Reading side-chain swaps in a minibinder for methylmalonyl-CoA epimerase

The target is mitochondrial methylmalonyl-CoA epimerase from Psoroptidia, possibly a single domain of it: MLRIYSKNLLISMMCQKRLPHQTFKRYNNSNSSGSSWKILRLNHIAIASKTIEESSTLYKDKFRMETSDKHAQPDHGVNTMFVDCGNTKIELLDPIADCKSPIENFLDKNPTGGIHHLCFEVDNLDAACLDLRQRGLRLLSDRPKIGAHGKPVIFCHPKDCSGVLIELEQA

The starting design is a 70-residue minibinder with four helices: DTIDELIDILLQYLAMEDTADEAAREFLRFVGETDVTEDQVRQLFDAFLEFMFNVYGLDPEEVIARIRRQ

The predicted pose of the binder on its target:
């Protein structure tokens, strides 16, 4: 059941009895040694659409590419299907009904679908985060979190990436 | 959805907005449209405050003022 909160109630909840003492820290490290990390490969290109059944027909039936089965990822609010491209893969996504998902807002703004993100595999994600922050790239979180495929991931801010949402995933 | 997943989704939504005021509107929309507990709202708000500081340089009082104007 959805909880409906008035704006004033939400503001009261967010302002009252908080511990406002949190020090916001930027993750900084003036490490002069060169980065010991690198991009290994383009792991996948994620394409969001309203239904995988429709979006997969291009790849499966017209391009005759190999695809995985459709798999539900309920903890992440999406169904997934991989399309094997040889040197990388396409991850087709659609939203699971009645689940919050990262692609619902994207699909509201792009109702015919489109590329949601690129994912690069890196050999050392912690080193990548340190180096990229020091060089001025904004990351969406202060540290990596476990992604849908069970590996640590972090997202780069699309405003620093020419409007593209980029995911970095630990190999 | 776990709170960690909801925070990740929220941050991706906020990153799609162009300005601090648009991000504040999106935060309010997200919380109002998502089935969350009071404790989860507090955690989402903490993540939102960190985002607004990191991306727009706004301290918590400035962020709250923007929310009140929405």
């Amino acid at each position: 059941m959805l909880r409906i909160y008035s704006k004033n109630l939400l503001i009261s909840m967010m302002c009252q009895k908080r511990l406002p003492h949190q020090t916001f820290k930027r993750y900084n490290n003036s490490n002069s040694s060169g980065s010991s990390w690198k991009i290994l490969r383009l792991n996948h290109i994620a394409i969001a659409s309203k239904t995988i059944e429709e979006s997969s027909t291009l790849y499966k039936d017209k391009f005759r590419m190999e695809t995985s089965d459709k798999h539900a990822q309920p903890d992440h609010g999406v169904n997934t299907m991989f399309v094997d491209c040889g040197n990388t893969k396409i991850e087709l996504l659609d939203p699971i009904a009645d689940c919050k998902s990262p692609i619902e807002n994207f699909l509201d703004k792009n109702p015919t679908g489109g590329i949601h993100h690129l994912c690069f595999e890196v050999d050392n994600l912690d080193a990548a985060c340190l180096d990229l922050r020091q060089r001025g790239l904004r990351l969406l979180s202060d540290r990596p979190k476990i992604g849908a495929h069970g590996k640590p991931v972090i997202f780069c801010h699309p405003k620093d990436c020419s409007g593209v949402l980029i995911e970095l995933e630990q190999a | 959805d776990t709170i960690d997943e909801l925070i990740d989704i929220l941050l991706q939504y906020l990153a799609m907005e162009d300005t601090a005021d648009e991000a504040a509107r999106e935060f309010l929309r997200f919380v109002g449209e998502t089935d969350v507990t009071e404790d989860q709202v507090r955690q989402l708000f903490d993540a939102f405050l960190e985002f607004m500081f990191n991306v727009y340089g706004l301290d918590p009082e400035e962020v709250i003022a923007r929310i009140r104007r929405q």

The site mixes greasy and charged surfaces. The binder's first helix lies along target Lys100 to Lys109 and also reaches target Leu140 and Lys145. Its other helices meet the target's N-terminal region, including Leu10, Ile11 and Met14, and the third also passes target Asp142. All structures and changes in binding here are computed from modelled interfaces, not measured. Each design is compared with the parent, meaning the best design so far.

What does Asp46→Leu do in the binder's third helix?

Prediction: The design is level with the parent by the score, so Asp46 stays. Aspartate forms a salt bridge with target Arg18, which leucine cannot do. The variant has no reliable pose, however, so the contacts cannot explain the tie.

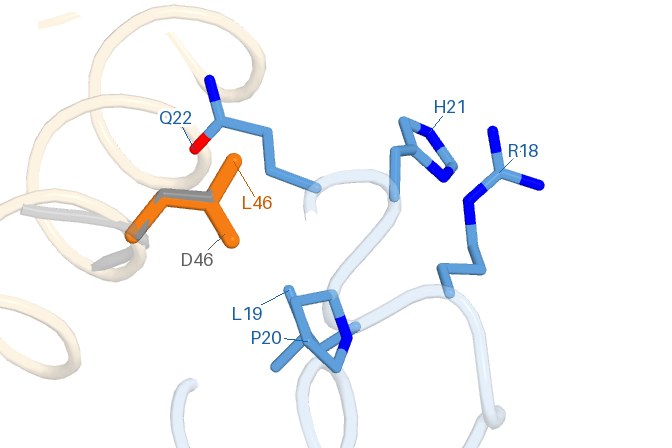
Asp46→Leu near target Arg18 to Gln22, with the old side chain gray, the new one orange and target residues blue. The close-ups each come from a single predicted structure, whose polar contacts are dashed; a bond that most other predictions lack is treated as absent in the text.

How does Tyr13→Asn fare in the first helix?

Prediction: This is a far better predicted binder and becomes the parent. Tyrosine rests against target Lys100, Pro102 and Asn105 and hydrogen-bonds to the Ser101 backbone. Asparagine gives up Lys100 but keeps the rest, adding hydrogen bonds with Asn105 that involve both residues' backbones. Nearby, binder Met16 reaches target Leu165, binder Glu17 bonds to target Asn105, and binder Asp18 pairs with target Lys109. The compact amide probably lets this end of the helix settle more closely.

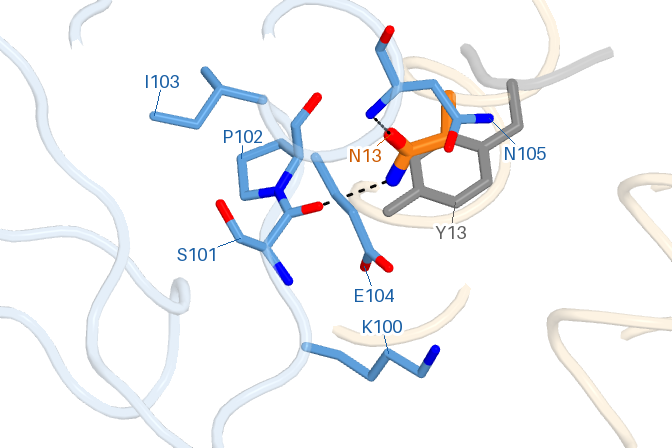
Tyr13→Asn beside target Lys100 to Asn105.

What follows from Glu38→Asp, early in the third helix?

Prediction: The design is far inferior by the score and is set aside. Both acids touch target Met13 and bond to target Tyr5, and aspartate adds a salt bridge with target Arg3. But binder Asp35 loses its own salt bridge and hydrogen bond to that arginine, and binder Val36 loses a backbone bond to it. The new pairing may displace a more useful network.

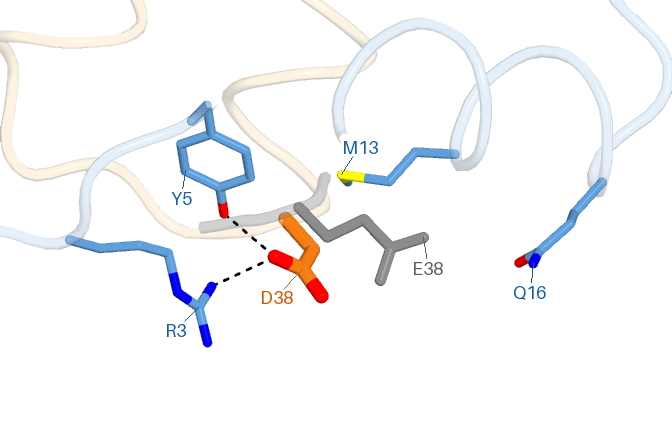
Glu38→Asp with target Arg3, Tyr5, Met13 and Gln16.

What about Thr34→His, in the loop after the second helix?

Prediction: It makes a far poorer predicted binder, so Thr34 remains. Threonine sits against target Lys100, whereas the histidine variant cannot be placed with confidence. The ring may fit this loop badly, though no contacts confirm that.

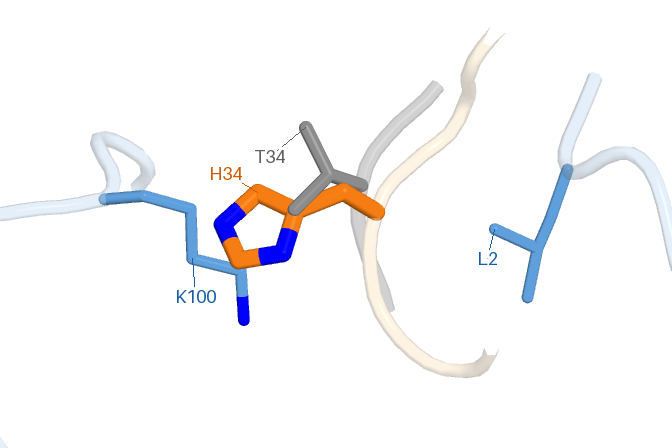
Thr34→His near target Leu2 and Lys100.

How does the third helix respond to Glu50→Asp?

Prediction: By the score this design is far inferior, and Glu50 is kept. Glutamate shares the charge of target Asp142, but bonds to its backbone and packs against both it and target Phe24. Aspartate retains only the repulsion, and binder Asn54 also loses its bond to Asp142. Glutamate's extra methylene seems to supply the reach that makes an acid tolerable here.

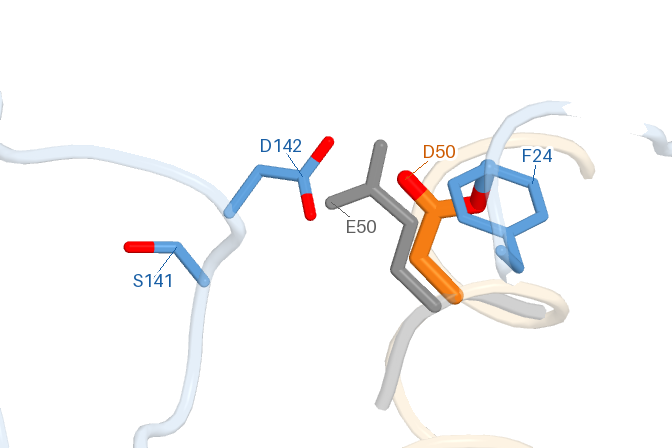
Glu50→Asp with target Phe24, Ser141 and Asp142.

What comes of Pro60→Arg in the fourth helix?

Prediction: A much poorer predicted binder results, and the parent stands. Proline touches target Leu19, while arginine instead bonds to the backbone of target Met14. Binder Ile64 gains target Cys15, but binder Val36 loses its backbone bond to target Arg3. Proline's compact nonpolar ring, or its rigidity, may be worth more than the new bond.

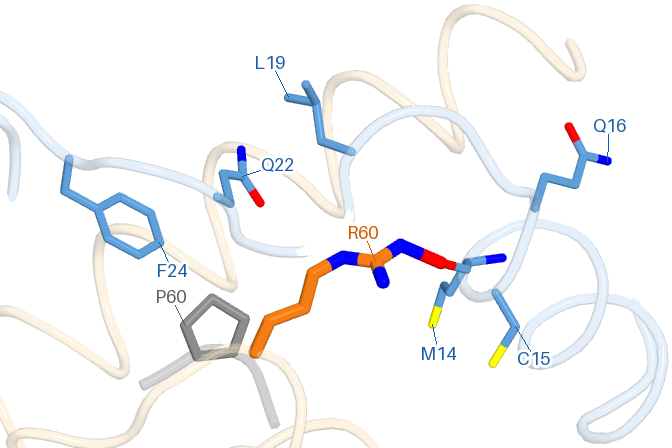
Pro60→Arg near target Met14, Cys15, Leu19 and Phe24.

Where does Phe53→Arg, in the third helix, leave the design?

Prediction: It is superior by the score and becomes the parent. Phenylalanine lies against target Phe24, whereas arginine forms a salt bridge with target Asp142. A positive charge plausibly eases the repulsion between that acid and binder Glu50. Elsewhere, binder Asn54 gains a bond to target Arg133, while losses include the salt bridge from binder Asp35 to target Arg3.

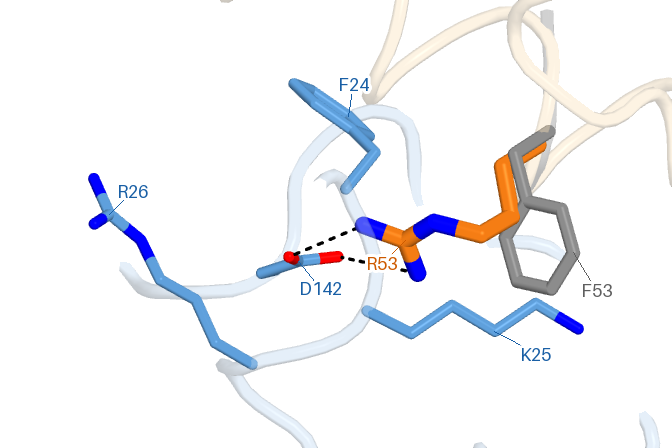
Phe53→Arg with target Phe24, Lys25, Arg26 and Asp142.

What happens next door, with Asn54→Glu?

Prediction: This is a far poorer predicted binder, so Asn54 stays. The neutral amide hydrogen-bonds to target Arg133 and Asp142. The variant yields no trustworthy pose, but another negative charge beside Asp142 is a likely difficulty.

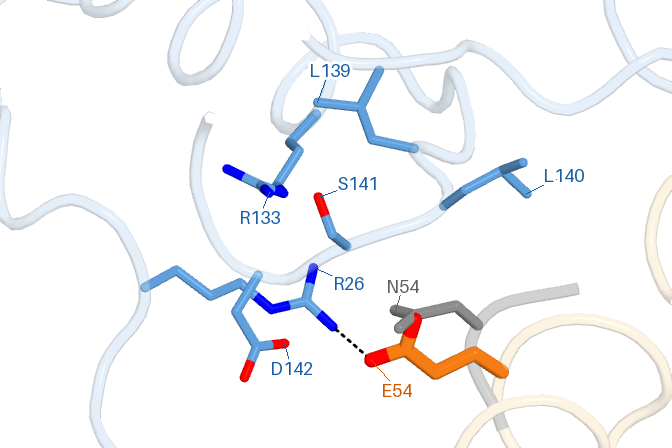
Asn54→Glu near target Arg26, Arg133 and Leu139 to Asp142.

How does Glu38→Asp behave in the parent that carries Arg53?

Prediction: It is about equal by the score and is not adopted. Glutamate now leans on target Leu10, while aspartate bonds to target Tyr5 and touches target Met13. This parent already lacks the salt bridge between binder Asp35 and target Arg3, so there may be less to disrupt. A swap's effect can depend on the rest of the design.

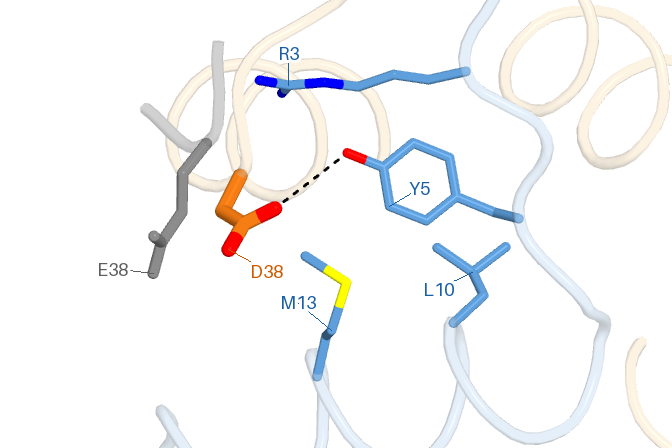
Glu38→Asp with target Arg3, Tyr5, Leu10 and Met13.

What is the effect of Asp8→Leu in the first helix?

Prediction: The design is a better predicted binder and takes over as parent. Aspartate, paired with target Lys145 in the starting design, by now only grazes target Phe155. Leucine nestles against target Lys145, Val153 and Phe155, and binder Asp4 also gains contact with that lysine. Covering this largely nonpolar patch apparently outweighs losing the links from binder Glu17 to target Lys109 and from binder Asn54 to target Arg133.

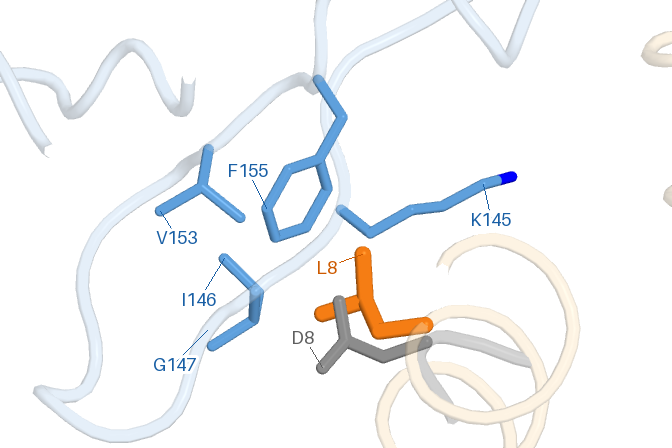
Asp8→Leu beside target Lys145 to Gly147, Val153 and Phe155.

How does Phe45→Ile compare in the third helix?

Prediction: Predicted binding is essentially unchanged, and Phe45 is retained. The ring contacts target Met14, while isoleucine contacts target Leu10 and Met13. One hydrophobic contact seems to substitute for another along this greasy stretch.

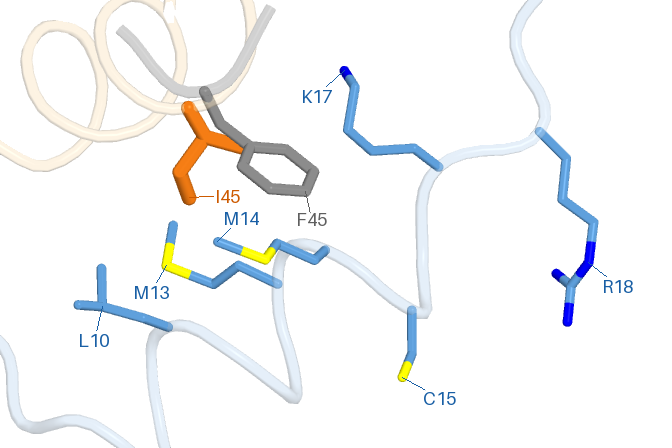
Phe45→Ile near target Leu10, Met13, Met14 and Arg18.

One helical turn along, what does Leu49→Asp do?

Prediction: The design is far inferior by the score and is dropped. Leucine has no consistent target contact and the variant has no dependable pose, so the interface offers no explanation. Leucine may support the binder's own fold, which a charged residue that favors helices less could disturb.

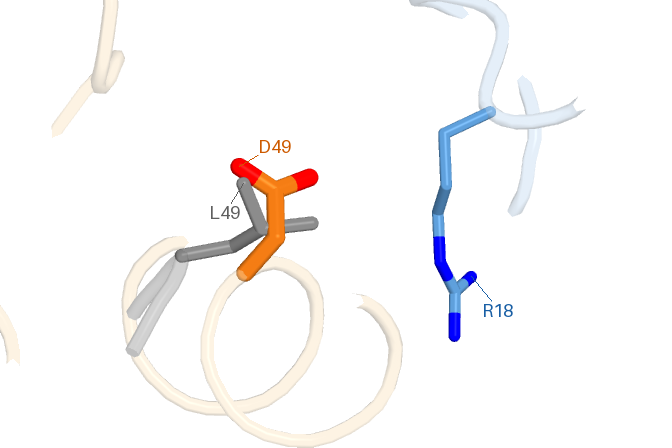
Leu49→Asp near target Arg18, with the variant laid onto the parent's pose.

What does Asp4→Asn bring to the first helix?

Prediction: The two are comparable predicted binders, and Asp4 stays. Either side chain bonds to the backbone of target Ile146, although asparagine loses the packing against target Lys145. That suggests the negative charge is dispensable here.

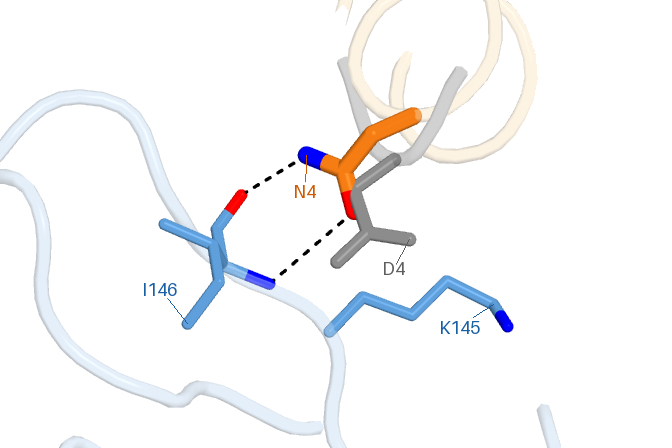
Asp4→Asn with target Lys145 and Ile146.

How does Val36→Met play out in the loop before the third helix?

Prediction: By the score it roughly matches the parent, which is kept. Valine touches target Lys7, whereas methionine bonds through its backbone to target Tyr5. The whole pose shifts, with binder Glu5 gaining a bond to target His76 and binder Val31 losing one to target Lys7. These exchanges may cancel out.

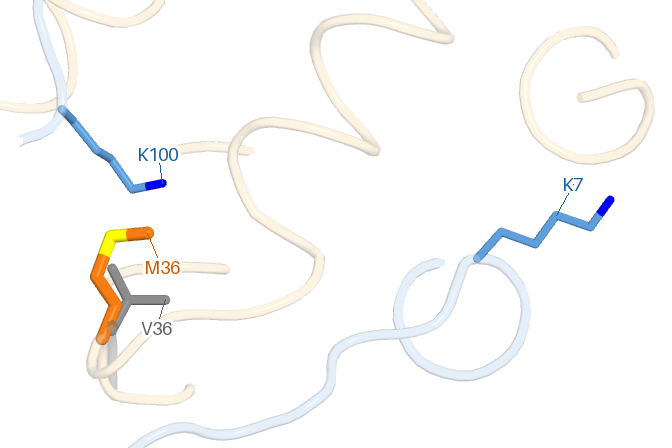
Val36→Met near target Lys7 and Lys100.

What results from Gly32→Asp in the second helix?

Prediction: It is a similar predicted binder and is not carried forward. Glycine just brushes target Ile4 and Lys7, and aspartate only skims target Arg3. The position appears too peripheral for the added charge to matter much.

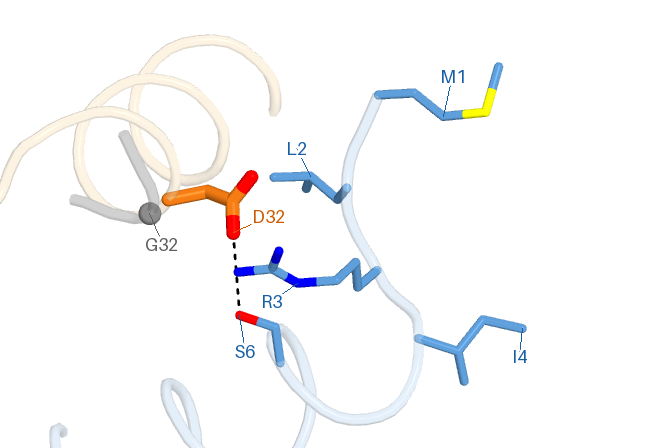
Gly32→Asp near target Met1 to Ile4 and Ser6.

The best design overall carries Asp8→Leu/Tyr13→Asn/Phe53→Arg and is a far better predicted binder than the start, with a confidently modelled interface: DTIDELILILLQNLAMEDTADEAAREFLRFVGETDVTEDQVRQLFDAFLEFMRNVYGLDPEEVIARIRRQ

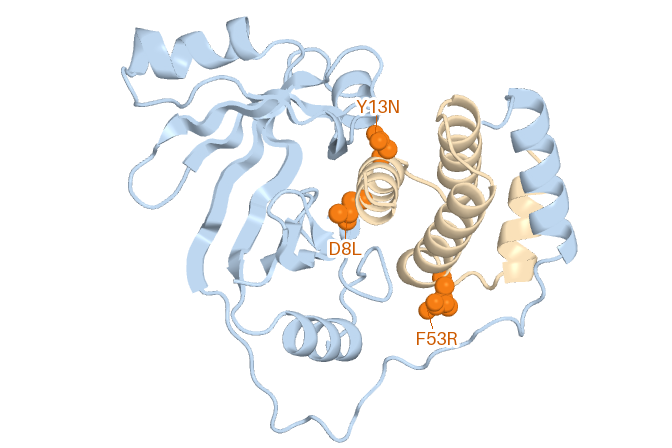
The final complex, with the target pale blue, the binder pale orange and Asp8→Leu/Tyr13→Asn/Phe53→Arg as orange spheres.

What, then, does this target want? In the binder's first helix, the predictions favor a hydrophobic side chain at position 8 against target Val153 and Phe155, and a small amide at 13 to bond with target Ser101 and Asn105. Around target Asp142, they favor a positive charge at binder position 53, a neutral amide at 54 and the longer acid at 50. Binder positions 4, 32, 36 and 45 accept the alternatives tried, as does 46, though with an uncertain pose.

The predictions argue against aspartate at binder positions 49 and 50, glutamate at 54, histidine at 34 and arginine at 60. Aspartate at 38 is costly in one parent and neutral in another, so each swap is best judged together with the contacts it alters elsewhere.